Mutational analysis of a minibinder against dUTPase

The target is a dUTPase, an enzyme that hydrolyses dUTP and so helps keep uracil out of DNA. The site spans helices and loops, with hydrophobic and aromatic side chains interspersed among charged ones. The binder is an 80-residue miniprotein. All structures and binding outcomes described here are computed predictions, not experimental measurements.

Target sequence: MRMGLNLATLFDMQEALDNHIRRKQNIPADMDLVPYLVDALDVEIAELQNEVRYFKFWSADRNMRREAALMEYVDGLHFFLSLGLAFGIPREFEPVPHRYDHIRKQFRSLKRYVYVMEGPMQWYIAFNLFLGLGEFLGFSWPEIVRAYMEKNQVNHKRQEAGY

Starting binder sequence: MTEREERIRRIAERNAREFLRIYYADDRGEPIDLGPSILLLRGPIRDEEGRLVRFDPNDEEHRAILAEVLRIARERRLAQ

Predicted starting complex, target first:
């Protein structure tokens, strides 16, 4: 069974949204957005971790807030796709998800590679870990794609309304 | 296979080997020597002579090398 392989489509959708944002925000064509995208991705991974809740030993409820976690995961996917475009990742790229046995190790490895991300090789490692994290959390690929498409549509509308 | 394609393949194989060595060492929890490695620069590529060259995502040859590196990395990870 093949991994859901709509990455080319997702890259195309993300490129259209990124171009829309650049036009509406008057971002200079030569402005390097990679550092800002990495910072945004770092924030989203932390917000996802906060909704997964496994480390909250002080709480009576350490269960994942699934709907909120899926939304943060999709926000992270948005920035991964933008970064992949910036790094020149081919449209036909086929990932190999990397999943550990422990949720803590999964997050620590992912966050480490996001923190140092400056090029396509760190992106490759981090993205495979990010997909492995999605498997760990029980998000199916169709579910992720559906949520991404809904969020992408909302983001286009926000740009038109004066975000 | 053209001479250009052979050159790109040789460069990609060298870069993939170095990348995977670091990747697997890190995965095992071993100390890794980053030196002037990929983690300090925007996607460095070793040229045919082994020199570190800054990756340019707008350079067609650099993109072709990256695509081949990614293909090799996938093949080796699936063989595990």
């Amino acid at each position: 069974m093949r991994m859901g392989l709509n990455l080319a489509t997702l890259f195309d959708m993300q490129e259209a949204l990124d171009n829309h944002i650049r036009r509406k925000q008057n971002i200079p064509a030569d402005m390097d957005l990679v550092p800002y995208l990495v910072d945004a991705l770092d924030v989203e991974i932390a917000e996802l971790q906060n909704e997964v809740r496994y480390f909250k030993f002080w709480s009576a409820d350490r269960n994942m807030r699934r709907e909120a976690a899926l939304m943060e995961y999709v926000d992270g996917l948005h920035f991964f796709l933008s970064l992949g475009l910036a790094f020149g990742i081919p449209r036909e790229f086929e990932p190999v998800p990397h999943r550990y046995d422990h949720i803590r190790k999964q997050f620590r490895s992912l966050k480490r590679y996001v923190y140092v991300m400056e090029g396509p090789m760190q992106w490759y490692i981090a993205f495979n870990l990010f997909l492995g994290l999605g498997e760990f959390l029980g998000f199916s690929w169709p579910e992720i794609v559906r949520a991404y498409m809904e969020k992408n549509q909302v983001n286009h509308k926000r740009q038109e309304a004066g975000y | 296979m053209t001479e250009r394609e052979e050159r790109i393949r040789r460069i990609a194989e060298r870069n993939a080997r170095e990348f995977l060595r670091i990747y697997y060492a890190d995965d095992r929890g071993e100390p890794i020597d980053l030196g002037p490695s990929i983690l300090l620069l925007r996607g460095p590529i070793r040229d045919e002579e082994g020199r570190l060259v800054r990756f340019d995502p707008n350079d067609e040859e650099h993109r072709a090398i990256l695509a081949e590196v990614l293909r090799i990395a996938r093949e080796r990870r699936l063989a595990q």

In the starting model, binder helix 1 lies against target M121, Y124 and I125 and makes polar contacts with target H98, Y100, R112 and Y113. Helix 3 runs across target P90, F93, E94, V96, P120 and Y124, while binder loops reach target F87, E118 and P120. Every mutation is in the binder, and each variant is built on and compared with the best design so far.

1. A73I enlarges a helix 3 alanine that rests on target Y124. The predicted affinity trails that of the starting design. I73 still meets Y124 and new contacts form elsewhere, but binder Y23 loses its hydrogen bond to target H98, and binder D26 its bonds to target R112 and Y113. The branched side chain may be too bulky here, disturbing the seating of helix 1.

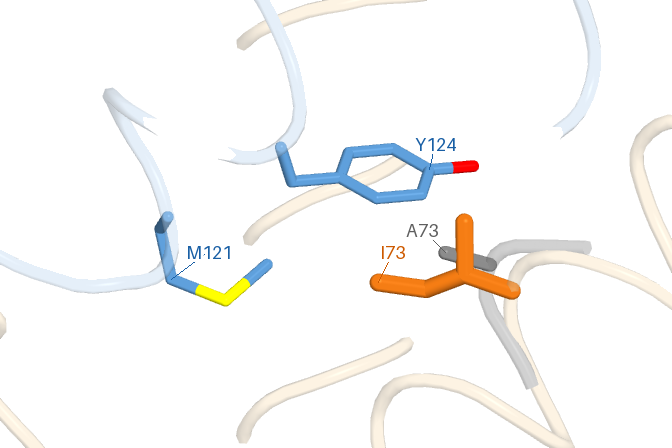
A73I near target M121 and Y124, with the old side chain in gray, the new one in orange and target residues in blue. These views use one predicted model apiece and draw its polar contacts as dashes; the description keeps to bonds found in a majority of the models.

2. F19L/D26E alters helix 1, where F19 lies against target M121, Y124 and I125, and D26 forms a salt bridge with target R112 and a hydrogen bond with target Y113. The variant and the starting design are predicted to bind about equally, and the pair is not kept. L19 and E26 retain those partners, and E26 takes over the hydrogen bond to target Y100 from binder D27. Both mutations conserve side-chain character, which probably explains the tolerance.

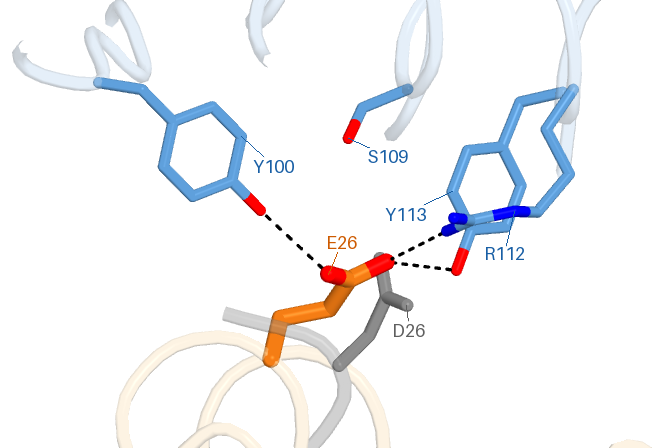
D26E with target Y100, S109, R112 and Y113, the old binder superposed on the new pose.

3. F55I replaces a loop phenylalanine that sits against target P120. This mutation is predicted to weaken binding greatly. I55 still reaches P120, but the binder shifts, parting its P57 from target F87 and breaking the bond from its D27 to target Y100. Aromatic rings stack well on proline, and the flat ring may fix the loop in a way that isoleucine cannot.

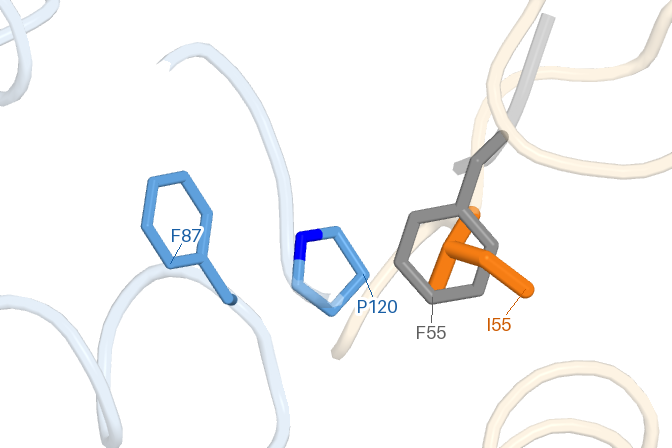
F55I beside target F87 and P120.

4. L66I exchanges a helix 3 leucine, also in contact with target P120, for its isomer. The variant is modelled as a far weaker binder than the starting design. I66 keeps the P120 contact, but binder L70 leaves target P90, and binder F55 replaces P57 against target F87. Since size and hydrophobicity are conserved, shape is the likely cause: branching next to the backbone changes packing and suits a helix less well.

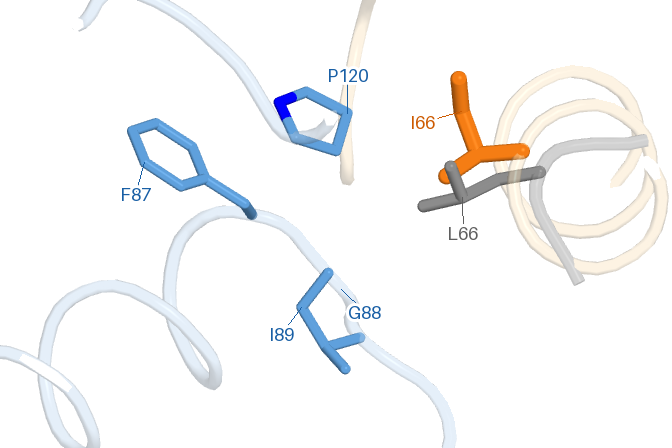
L66I with target F87, G88, I89 and P120.

5. R77L removes a helix 3 arginine that lies along target V96 and donates a hydrogen bond to its backbone. The prediction classes it as strongly affinity-reducing. L77 contacts target V96 and Y124 but cannot make that bond, and the binder moves, losing polar links to target H98, R112 and Y113. Hydrophobic contact alone seems a poor substitute for a long side chain with a charged tip.

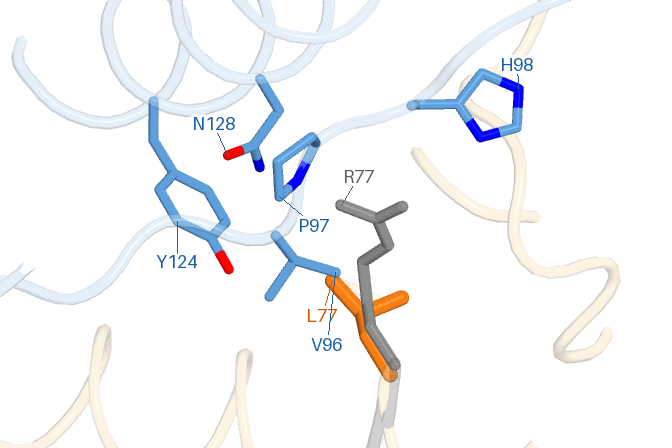
R77L among target V96, P97, H98, Y124 and N128.

6. V69I adds one carbon to a helix 3 residue that has no consistent contact with the target. The computed affinity exceeds that of the starting design, and this variant becomes the best design so far. I69 now reaches target M121. The longer side chain probably fills a small hydrophobic gap without displacing its neighbours.

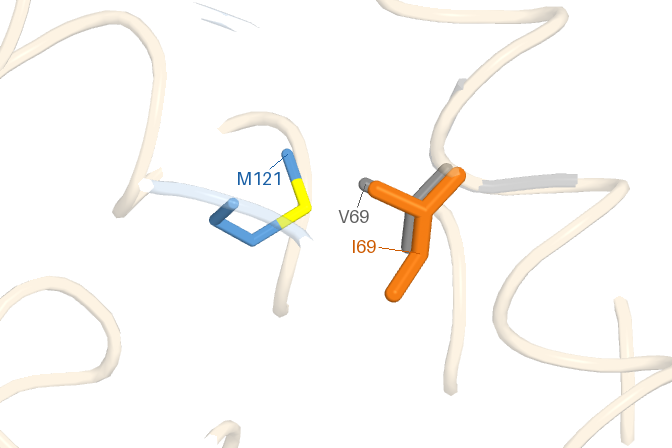
V69I next to target M121.

7. F19L/L41Y shrinks the phenylalanine on target M121, Y124 and I125 and enlarges a helix 2 leucine that only grazes target E118 and Q122. Set against the V69I design, the variant is predicted to bind more weakly. L19 keeps its partners and the Y41 backbone bonds to Q122. Polar contacts along helix 1 rearrange, however, and binder A67 and L70 lose target P90 and M121, respectively. Looser helix 3 packing may be the cost, though neither mutation is tested alone.

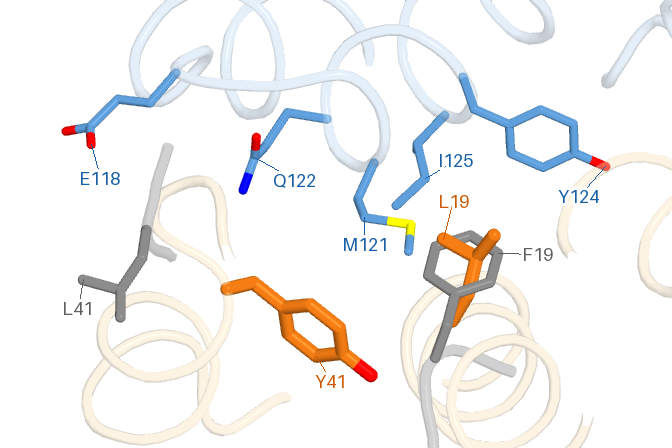
F19L/L41Y with target E118, M121, Q122, Y124 and I125.

8. L39Y/P44Y replaces a helix 2 leucine in marginal contact with target Q122 and a strand 1 proline with no lasting target contact. Together they strengthen predicted binding, and both are carried forward with V69I. Neither tyrosine engages the target steadily, and contacts from binder F19 to target Y124 and from binder A67 to target P90 disappear. The interface therefore does not explain the gain, which cannot be assigned to either mutation individually.

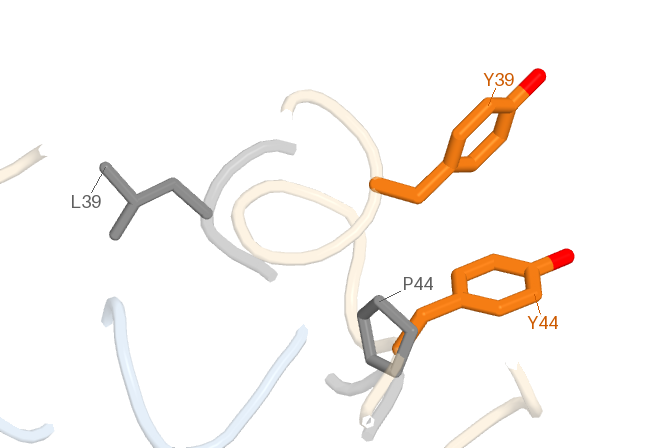
L39Y/P44Y, the old binder superposed on the new pose, with no target residue near enough to draw.

9. D59N neutralises a loop aspartate that makes no steady contact with the target. The variant is expected to be about as effective a binder as the best design so far, and is not adopted. N59 likewise finds no partner, although binder A67 regains target P90. The negative charge here appears to matter little.

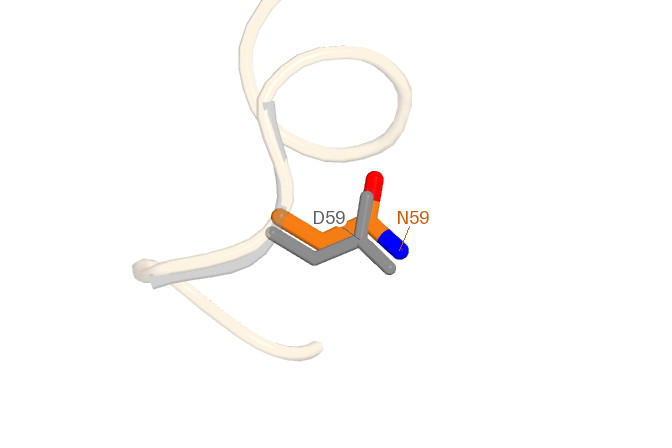
D59N, with no target residue close enough to be shown.

10. R42P puts proline in place of a loop arginine that lies against target E118 and forms a salt bridge with it. The mutation is computed to be affinity-reducing. P42 still touches E118, but the salt bridge is gone, as is the backbone hydrogen bond from binder L41 to target Q122. Both the lost charge pair and proline's constraint on the backbone could contribute.

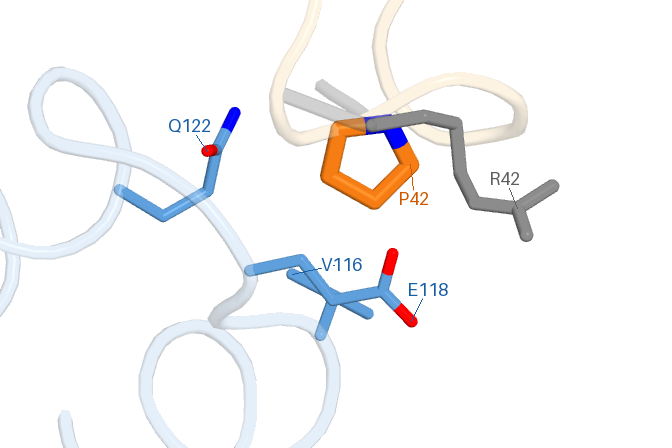
R42P near target V116, E118 and Q122.

11. R63E reverses the charge of a helix 3 residue that just brushes target G88. The predicted affinity falls far below that of the best design so far. The variant cannot be placed reliably on the target, so no new contacts can be described. So light an original contact does not account for the loss; an effect on electrostatics or on the binder's own fold is possible but unproven.

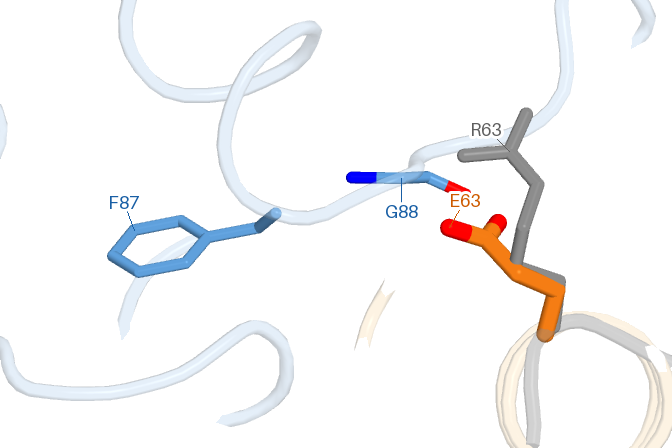
R63E with target F87 and G88, the variant superposed on the earlier design's pose.

12. I38E/I45L changes isoleucines in helix 2 and strand 1, neither in regular contact with the target. Compared with the best design so far, the variant is predicted to bind less tightly. The new residues also stay off the target, while binder F19 and D27 gain contacts with target Y124 and H98, respectively. The contacts offer no explanation, though either mutation might disturb packing within the binder.

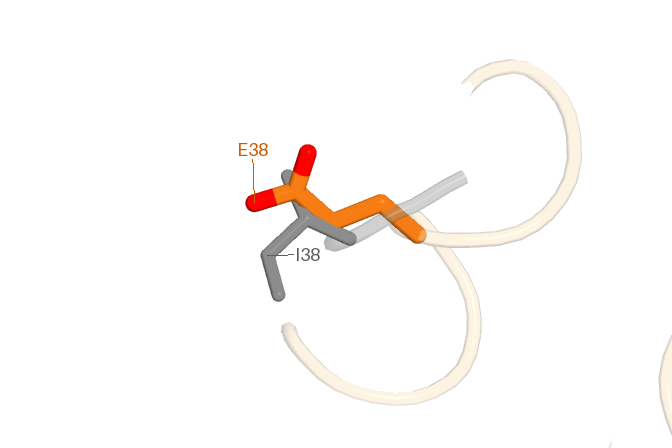
I38E, with no target residue within drawing range.

13. G43Y adds a large aromatic side chain to a loop glycine that lightly touches target E118, G119 and Q122. It weakens modelled binding. This happens even though Y43 lies against E118 and hydrogen-bonds to it, and binder R42 gains contact with Q122. The loop may depend on glycine's small size or backbone freedom more than it benefits from added contacts.

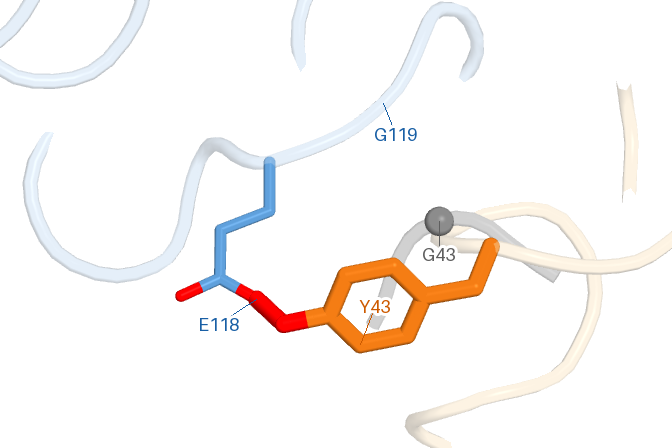
G43Y beside target E118 and G119.

14. G43H places a smaller, more polar ring at the same glycine, on the fringe of target E118, G119 and Q122. The variant is a weaker predicted binder than the best design so far. H43 rests on E118, and binder R77 gains a hydrogen bond to the backbone of target P97. The similar result with two different rings supports the inference that this loop prefers glycine, although small replacements are untested.

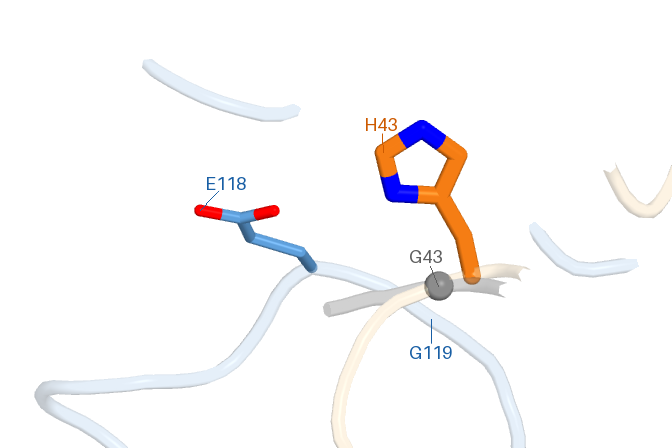
G43H beside target E118 and G119.

15. D26V substitutes a hydrophobic residue for the helix 1 aspartate that pairs with target R112 and hydrogen-bonds to target Y113. It is predicted to be roughly affinity-neutral and is not kept. V26 loses both bonds and only skims those residues. These polar interactions probably yield little net benefit, as is common where water competes for them, which also fits the tolerance of glutamate in variant 2.

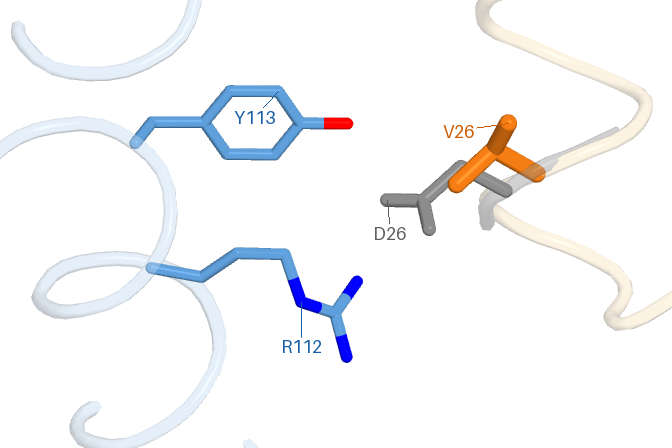
D26V with target R112 and Y113.

16. R77K changes the helix 3 arginine, which in the best design so far lies against target V96, to lysine. The predicted affinity is about equal, and arginine is retained. K77 keeps the V96 contact, although binder L78 loses its own. Taken with R77L, this suggests that length and positive charge matter more here than the guanidinium group itself.

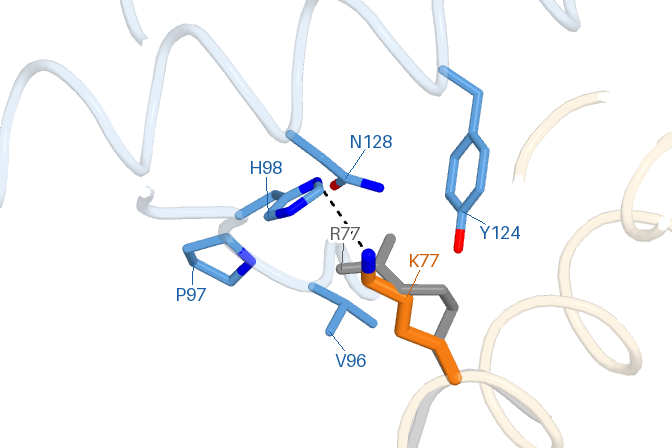
R77K among target V96, P97, H98, Y124 and N128.

17. R74N shortens a helix 3 arginine that contacts target E94 and V96 and forms a salt bridge with E94. Relative to the best design so far, the variant is predicted to bind more tightly, and it is kept. N74 hydrogen-bonds to the backbone of target E94 and to target Y124, and nestles against V96 and Y124. Binder F19 and R77 also gain contacts with Y124, and binder A67 replaces L70 against target P90. A compact hydrogen-bond network seems to suit this spot better than a flexible salt bridge.

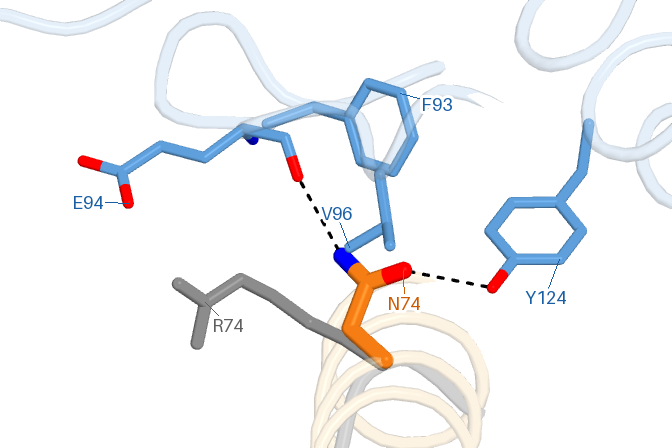
R74N with target F93, E94, V96 and Y124.

The best design overall is variant 17, which carries L39Y/P44Y/V69I/R74N. It is predicted to bind far better than the starting design, and its interface is modelled with confidence.

Final binder sequence: MTEREERIRRIAERNAREFLRIYYADDRGEPIDLGPSIYLLRGYIRDEEGRLVRFDPNDEEHRAILAEILRIANERRLAQ

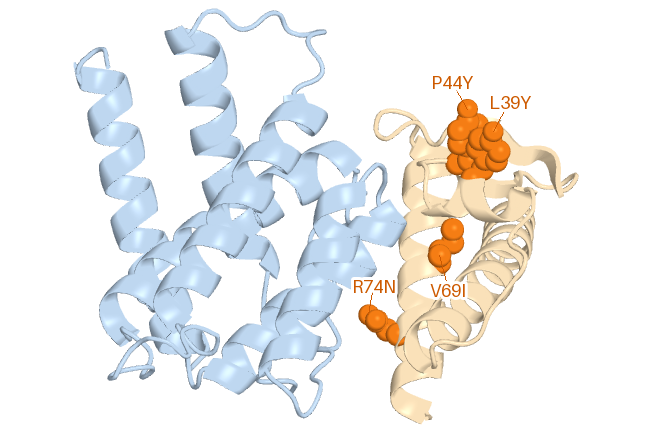
The final complex, with the target in pale blue, the binder in pale orange and the side chains of L39Y/P44Y/V69I/R74N as orange spheres.

The predictions favor a binder that closely fits the hydrophobic surface around target P120, M121, Y124 and I125. In the binder, this means an aromatic ring at position 55 and leucine at 66 against target P120, isoleucine at 69 reaching target M121, and a small residue at 73 over target Y124, with F19 and L70 completing the packing. Near target E94 and V96, the favored binder residues are asparagine at 74 and a long, positively charged side chain at 77. The predictions also favor keeping binder R42 opposite target E118, along with binder G43 and R63, and they favor the tyrosine pair at 39 and 44 for reasons the contacts do not reveal. Binder positions 26 and 59 tolerate the changes tried.

The binder changes to avoid, on these predictions, are isoleucine at 55, 66 or 73, leucine at 77, proline at 42, a ring at 43 and glutamate at 63, as well as the pairs F19L/L41Y and I38E/I45L. At this site, side-chain shape and fit appear to be better guides than simply adding contacts.